Designing a minibinder for the bacterial GrdX protein

The target is the bacterial protein GrdX.

Target sequence: MEFTIVTNNSEVSKKYGDTYNVHYEQCSYEGILTVARDYVHKGYGLLTHPLSGSVKPNETPFKTIIVVKNNVDHSMDSLKIIESSIETASKFKYSKKTTDEEILDDFRCIDLSLVENVINRLA

Starting binder sequence: GLLERFKEVYKEYAEVNPDIDPDDNDFIEEYFEAVEEIAEENPAFGEEIEQDFEIFINAMEKLVARRRRR

In silico complex, binder last:
């Protein structure tokens, strides 16, 4: 299975960038959702749910989403899922965000752990 | 369940991280409701969503324990 890891988490890019296709983007949580939506509009399917296991924007700015090319069975459902996810995330857009680097590192590690679990299930 | 475990660990994490609002319970409930609706509409993701929340909760519990030792 050939997949692309869409992430704003530098730890994910660092760990998997040499092994898999990683689209790293320095952007907000909401920004990553729009990057994933662009992939879905190009015919990619969502392999992971955009809100699955993630901390909301007011708790973490980090998000990783995995997409797969030519997944016809999921392409229409993926569009509905990503648009619903963007709408849900927008409800919390104005929540207070941390600037504490230790807390940000905690969230990077949590996001990385979630990605590791998904990749292990794919292997 | 997972919602109650998440509320408990979020509260504990907020206690050791002053930038985190411990009273943001409405946000947590809205988030879980949205995730449950999506899992209901897409059963293939339901099991993954539960596994991912367990991983998230366990990771936060470890972070709380680590910070309390500081």
């Amino acid at each position: 299975m050939e997949f692309t890891i869409v992430t704003n988490n530098s730890e994910v890019s660092k760990k998997y960038g040499d092994t898999y296709n990683v689209h790293y983007e320095q952007c907000s949580y909401e920004g990553i959702l729009t990057v994933a939506r662009d992939y879905v509009h190009k015919g990619y399917g969502l392999l992971t749910h955009p809100l699955s296991g993630s901390v909301k924007p007011n708790e973490t700015p980090f998000k990783t989403i995995i997409v797969v090319k030519n997944n016809v069975d999921h392409s229409m459902d993926s569009l509905k899922i990503i648009e619903s996810s963007i709408e849900t995330a927008s409800k919390f857009k104005y929540s207070k965000k941390t600037t504490d680097e230790e807390i940000l590192d905690d969230f990077r590690c949590i996001d990385l752990s979630l990605v590791e679990n998904v990749i292990n299930r794919l292997a | 369940g997972l919602l109650e475990r998440f509320k408990e660990v979020y509260k504990e994490y907020a206690e050791v991280n002053p930038d985190i609002d411990p009273d943001d319970n409405d946000f947590i409930e809205e988030y879980f409701e949205a995730v449950e609706e999506i899992a209901e509409e897409n059963p293939a993701f339901g099991e993954e969503i539960e596994q991912d929340f367990e991983i998230f909760i366990n990771a936060m519990e470890k972070l709380v324990a680590r910070r309390r030792r500081r």

All structures here are computed models, and every effect on binding is a prediction that no experiment has checked.

What happens with F to H at position 53 of the binder? In the starting design, which is the first reference, this helix 3 phenylalanine rests against the target's G53. The replacement is predicted to be neutral and is not kept. Histidine only grazes that glycine, which suggests that the original contact contributes little.

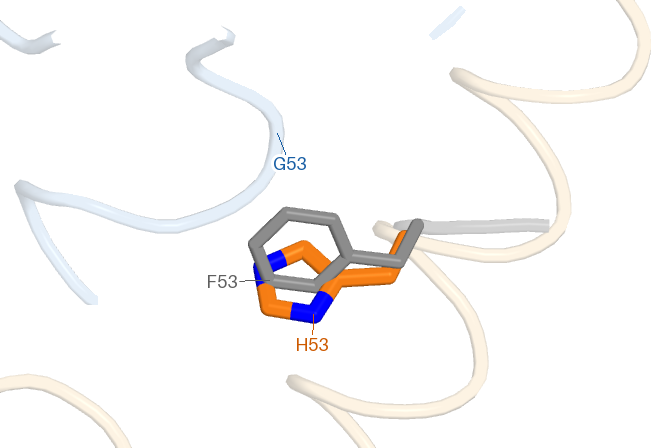
F to H at position 53 beside target G53, with the old side chain in gray, the new one in orange and the target in blue. Only one of the repeated predictions is pictured each time, with dashes for its possible hydrogen bonds; some don't hold up in repeat predictions, and the text doesn't count them.

What does R to P at position 67 do? This arginine, late in helix 3, forms salt bridges with target E102 and D106, lies against E102 and hydrogen bonds to its backbone. Computed binding is about the same, so the reference stands. Proline makes no lasting contact, but binder I20 and M60 now reach target I103 and I110, respectively, and binder Y13 shifts from target F107 to D106. These changes may offset the loss, or the salt bridges may be worth little.

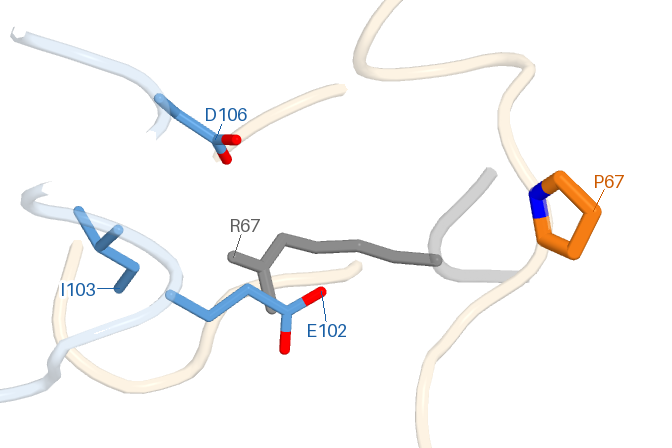
R to P at position 67, with target E102, I103 and D106.

How does the binder respond to L to Y at position 63? The helix 3 leucine sits against target D106 and I110. The replacement is predicted to weaken binding and is dropped. The variant cannot be placed reliably on the target, so there are no contacts to explain the result.

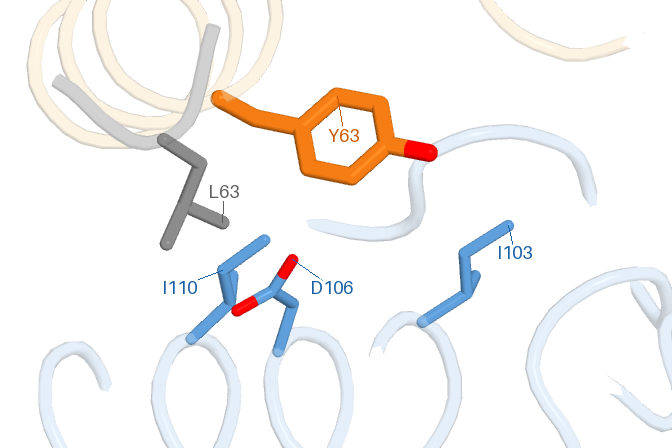
L to Y at position 63, with target I103, D106 and I110.

What about F to I at position 56? Here a helix 3 phenylalanine touches target V55 and I110. Computed binding goes up sharply, and this variant becomes the reference. Isoleucine lies against target G53, S54 and L114 instead. Elsewhere, binder I20 meets target I103 and binder E48 meets target T48, while binder D52 loses its salt bridge to target R121. The smaller, branched side chain may let the helix settle more comfortably against the target loop around G53.

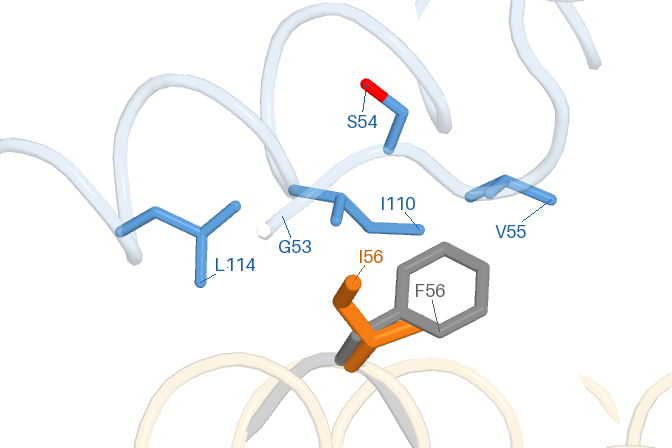
F to I at position 56, with target G53, S54, V55, I110 and L114.

What follows from N to D at position 17? This loop asparagine leans on target I103. The replacement is predicted to be strongly deleterious, so asparagine stays. Aspartate gives up that contact and sits near the negatively charged target E59, while binder I20 also loses touch with I103. Repulsion between the acids probably disturbs the binder loop, and a new salt bridge from binder R66 to target D106 does not make up for it.

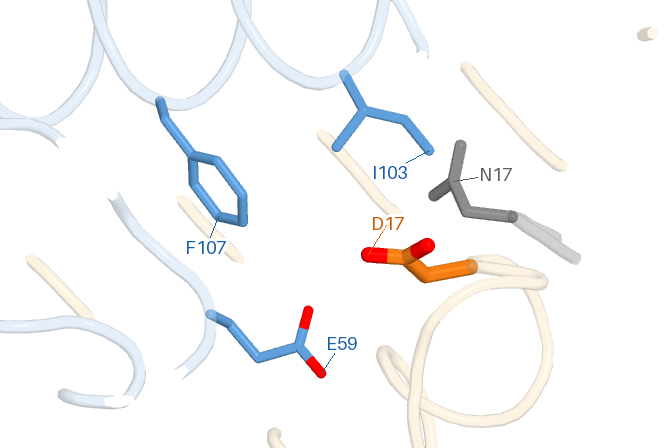
N to D at position 17, with target E59, I103 and F107.

What is the joint effect of D to P at position 21, F to L at position 27 and A to L at position 59? In the binder, loop residue D21 has no regular partner, F27 in helix 2 touches target K56, P57 and F92, and A59 in helix 3 just brushes target I110. Together the replacements are predicted to strengthen binding greatly, and all three enter the reference. P21 now meets target E59, L27 retains only target F92, and L59 fits against target I110. Binder D19 also gains a hydrogen bond to the backbone of target T99. Fuller hydrophobic packing and a stiffer loop are plausible reasons, but no single replacement can be given the credit.

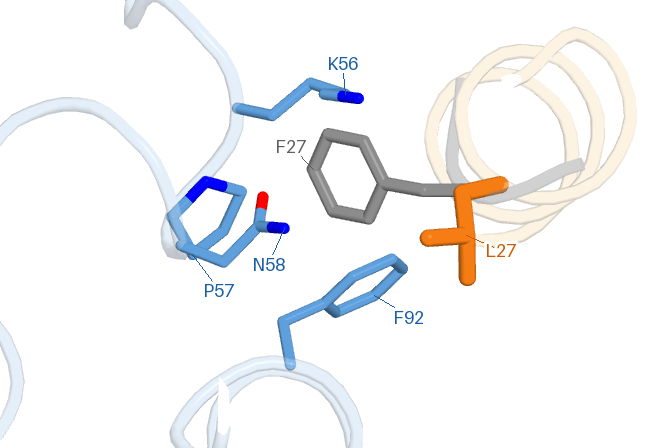
F to L at position 27, with target K56, P57, N58 and F92.

How does I to A at position 28 fare? The helix 2 isoleucine lies along target K56. Computed binding goes down, and the reference is unchanged. Alanine touches target P57 instead, and binder D19 loses its packing with target T98 and its bond to the T99 backbone, ending up near the like-charged target D100. A methyl group is probably too short to cover the lysine's hydrocarbon stem, and the loss seems to outweigh a new salt bridge between binder D23 and that lysine.

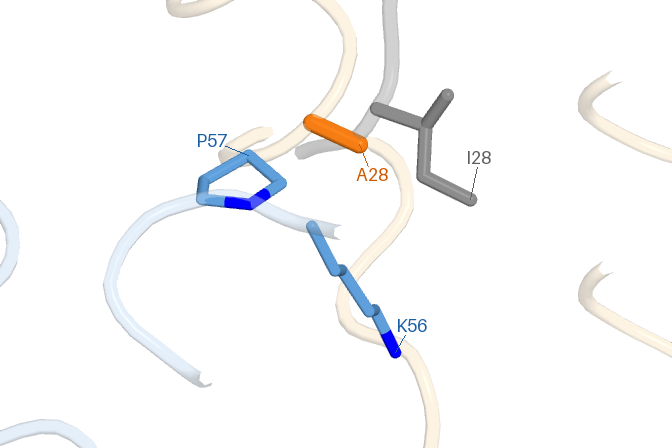
I to A at position 28, with target K56 and P57.

What comes of combining Y to R at position 10, N to K at position 17 and F to Q at position 45? Binder Y10, in helix 1, touches target K56 and E59 and hydrogen bonds to the latter. Binder N17 contacts target I103, and binder F45, in helix 3, covers target T48, H49 and I81. The combination is predicted to weaken binding severely and is discarded. No dependable bound arrangement emerges. Removing the aromatic rings could cost packing, but the three effects cannot be separated.

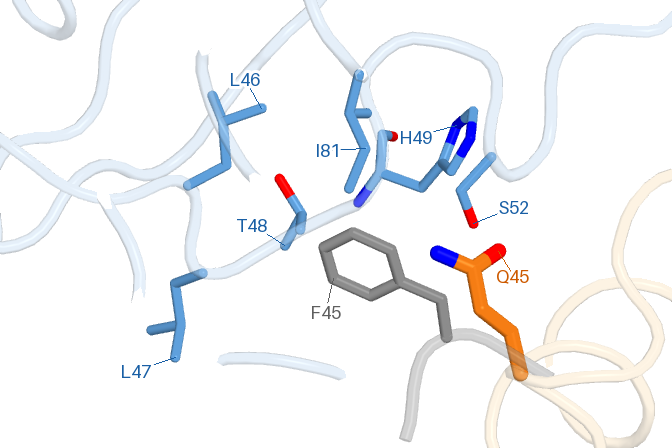
F to Q at position 45, with target L46, L47, T48, H49, S52 and I81.

What does D to Y at position 19 change? This loop aspartate nestles against target T98 and D100, hydrogen bonding to T98 and the backbone of T99. Computed binding goes down steeply, so aspartate is retained. Tyrosine trades those interactions for contact with target K96, and binder Y13 moves from target D106 to E59. The large ring probably cannot reproduce the short side chain's hydrogen bonds, leaving this part of the binder to sit differently.

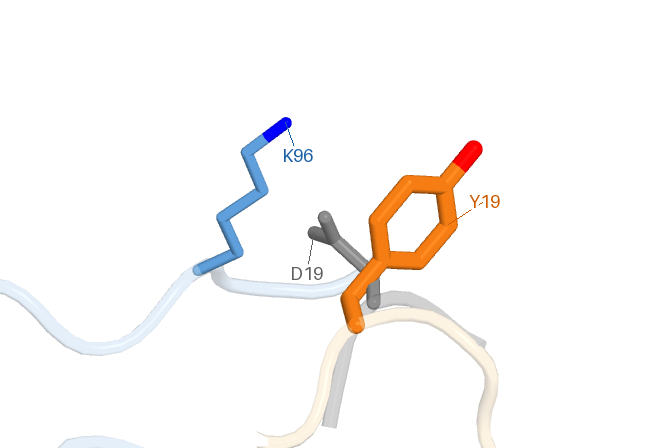
D to Y at position 19 near target K96, with the old binder superimposed on the new pose.

What happens with Q to E at position 51? The helix 3 glutamine hydrogen bonds to target N117 and rests against target R121. The replacement is predicted to be neutral and is not carried forward. Glutamate keeps the hydrogen bond and forms a salt bridge with R121. The attraction may do little more than repay the cost of drawing charged groups away from water.

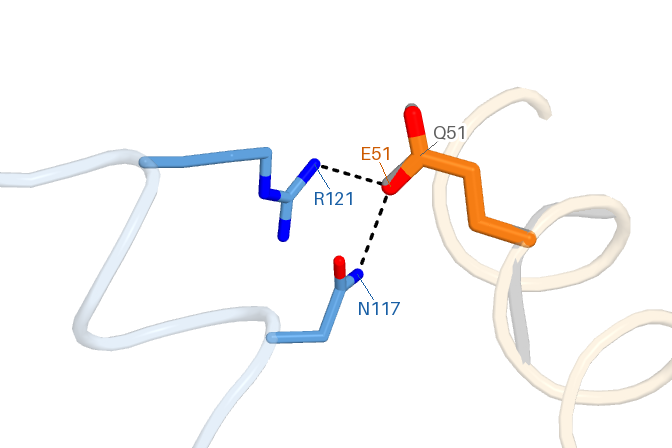
Q to E at position 51, with target N117 and R121.

How does L to F at position 63 turn out? In the current reference, this leucine touches only target D106. The replacement is predicted to be beneficial, and the variant takes over as the reference. Phenylalanine spans target D106, C109 and I110, probably covering this stretch of helix more fully. Since tyrosine here is predicted to weaken binding, its hydroxyl may suit the spot poorly, although that variant has a different background sequence.

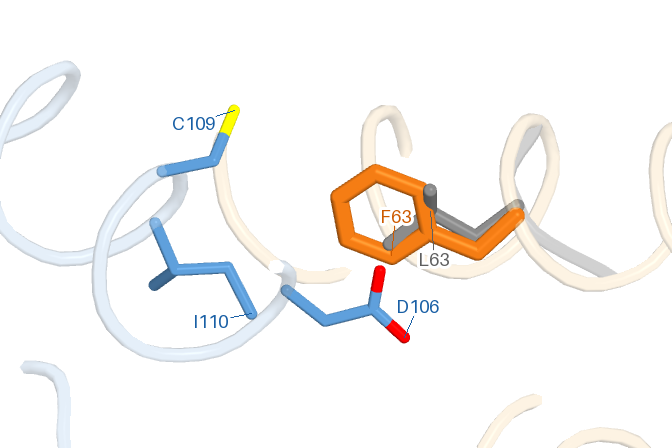
L to F at position 63, with target D106, C109 and I110.

What do E to W at position 41, M to I at position 60 and R to H at position 67 do together? The binder's loop residue E41 hardly reaches target K80, and its helix 3 residue M60 skims target I110. Binder R67 lies against target E102 and forms salt bridges with it and D106. The set is predicted to be strongly deleterious and is left behind. W41 settles against target K80 and I81, I60 remains a marginal contact, and H67 has no stable partner. The lost salt bridges are a doubtful explanation, since proline also removes them with a neutral prediction in the starting design. The contacts do not single out a cause.

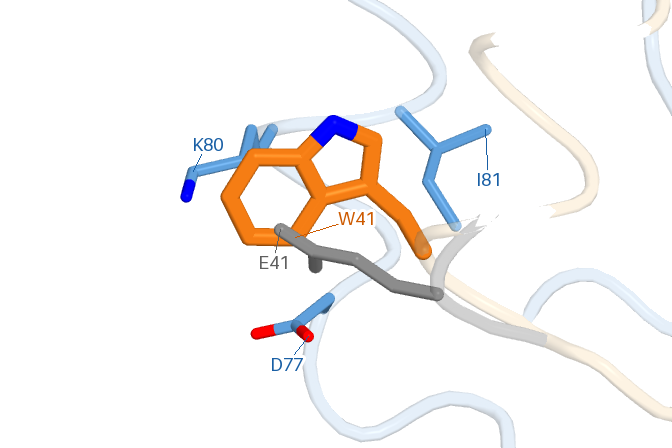
E to W at position 41, with target D77, K80 and I81.

What about Q to R at position 51? The glutamine now hydrogen bonds to both target N117 and R121. Computed binding holds roughly level, and glutamine stays. Arginine lies against target R121 despite their shared positive charge. With glutamate also predicted to be neutral, this position seems insensitive to charge, perhaps because water screens it.

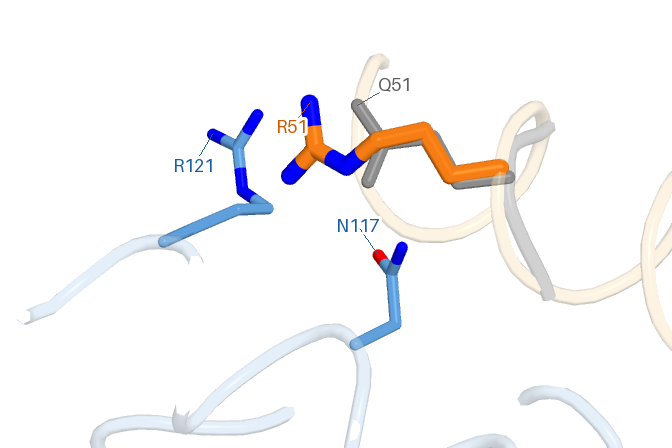
Q to R at position 51, with target N117 and R121.

How does a variant fare with Y to Q at position 10, D to L at position 52 and F to Y at position 63? Binder Y10 contacts target V55, K56 and E59, with a hydrogen bond to E59. Binder D52, in helix 3, hydrogen bonds to target S52 and touches L114, while binder F63 covers target D106, C109 and I110. Computed binding goes down by a wide margin, and none of the three is kept. Q10 bonds to the backbone of target V55 and still touches K56, but loses E59. L52 meets target L114 and N117 without the bond to S52, and Y63 no longer reaches target C109. Any of these losses could contribute.

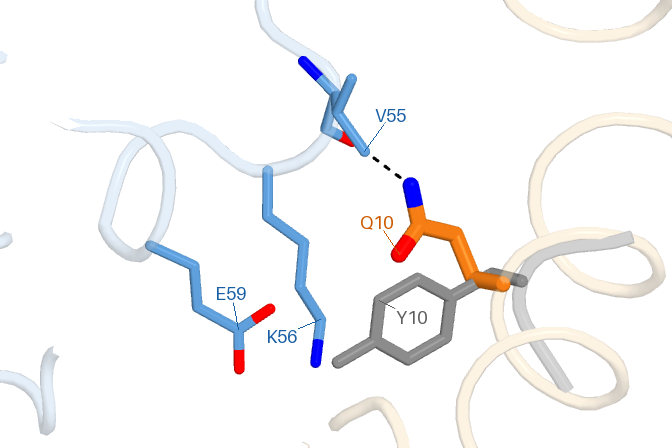
Y to Q at position 10, with target V55, K56 and E59.

What is the effect of D to S at position 24? This loop aspartate has no consistent contact with the target in the reference. The replacement is predicted to leave binding about the same and is not adopted. Serine adds a hydrogen bond to target K56, but a bond between a loop and a flexible lysine probably offers little over bonding to water.

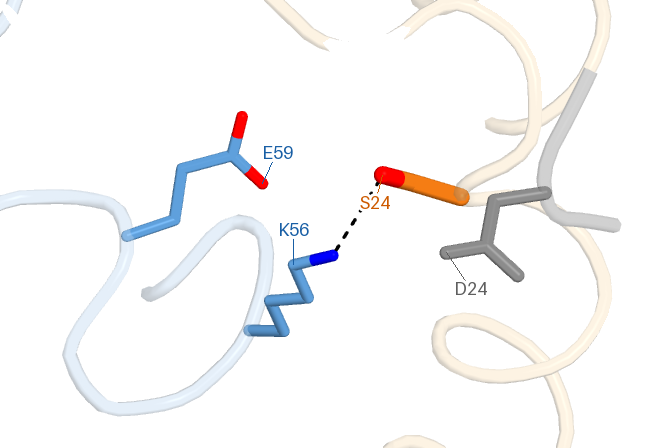
D to S at position 24, with target K56 and E59.

What does Y to F at position 31 do? The helix 2 tyrosine hydrogen bonds to the backbone of target L51 and S54 and presses against S54 and P57. The replacement is predicted to be neutral, so tyrosine remains. Phenylalanine lacks the hydroxyl for those bonds but contacts target L51, S54, P57, T88 and F92. Broader packing appears to compensate.

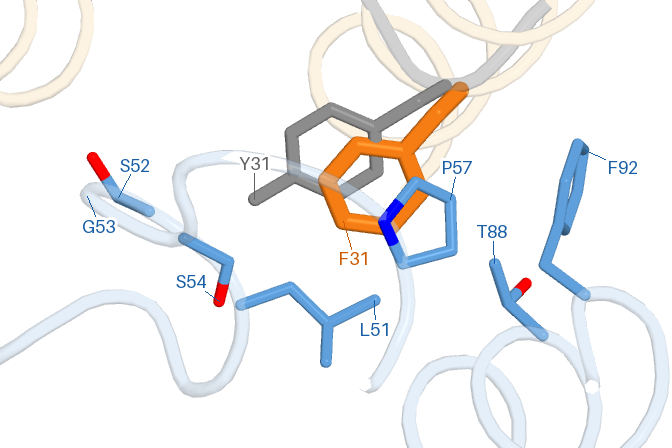
Y to F at position 31, with target residues including L51, S54, P57, T88 and F92.

The best design overall is predicted to bind far more strongly than the start, and its interface is modeled with confidence. It carries D to P at position 21, F to L at position 27, F to I at position 56, A to L at position 59 and L to F at position 63.

Final binder sequence: GLLERFKEVYKEYAEVNPDIPPDDNDLIEEYFEAVEEIAEENPAFGEEIEQDFEIIINLMEKFVARRRRR

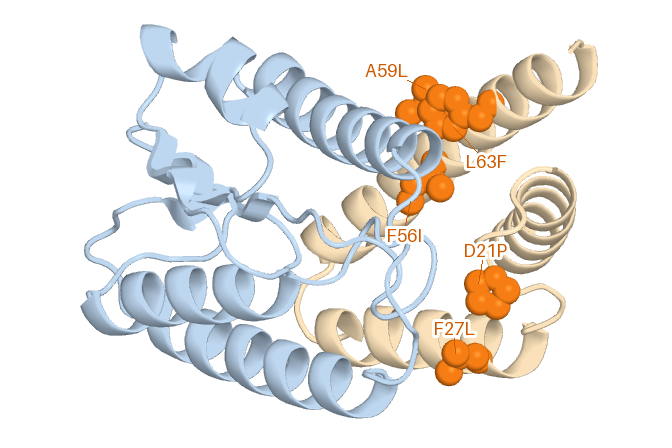
The whole final complex, with the target in pale blue, the binder in pale orange and the side chains that differ from the start as orange spheres.

What, then, does GrdX want from a binder? The predictions favor well-fitted hydrophobic side chains along binder helix 3: isoleucine rather than phenylalanine at position 56, against target G53, and phenylalanine at 63, across target D106, C109 and I110. Binder L59 against target I110, binder L27 against target F92 and proline at position 21 are favored as a group. Binder I28 is preferred over alanine beside target K56, and either tyrosine or phenylalanine serves at position 31. In the binder loop, the predictions favor short polar residues, with N17 against target I103 and D19 hydrogen bonding to target T98. Binder Y10, F45 and D52 also sit in the modeled interface and are reasonable to preserve, though the evidence comes only from combined replacements.

The predictions argue against aspartate at binder position 17, tyrosine at 19, alanine at 28 and, less certainly, tyrosine at 63. They give no clear reward for an added salt bridge at 51 or an added hydrogen bond at 24, favoring instead a closer hydrophobic fit that leaves the contacts of binder N17 and D19 in place.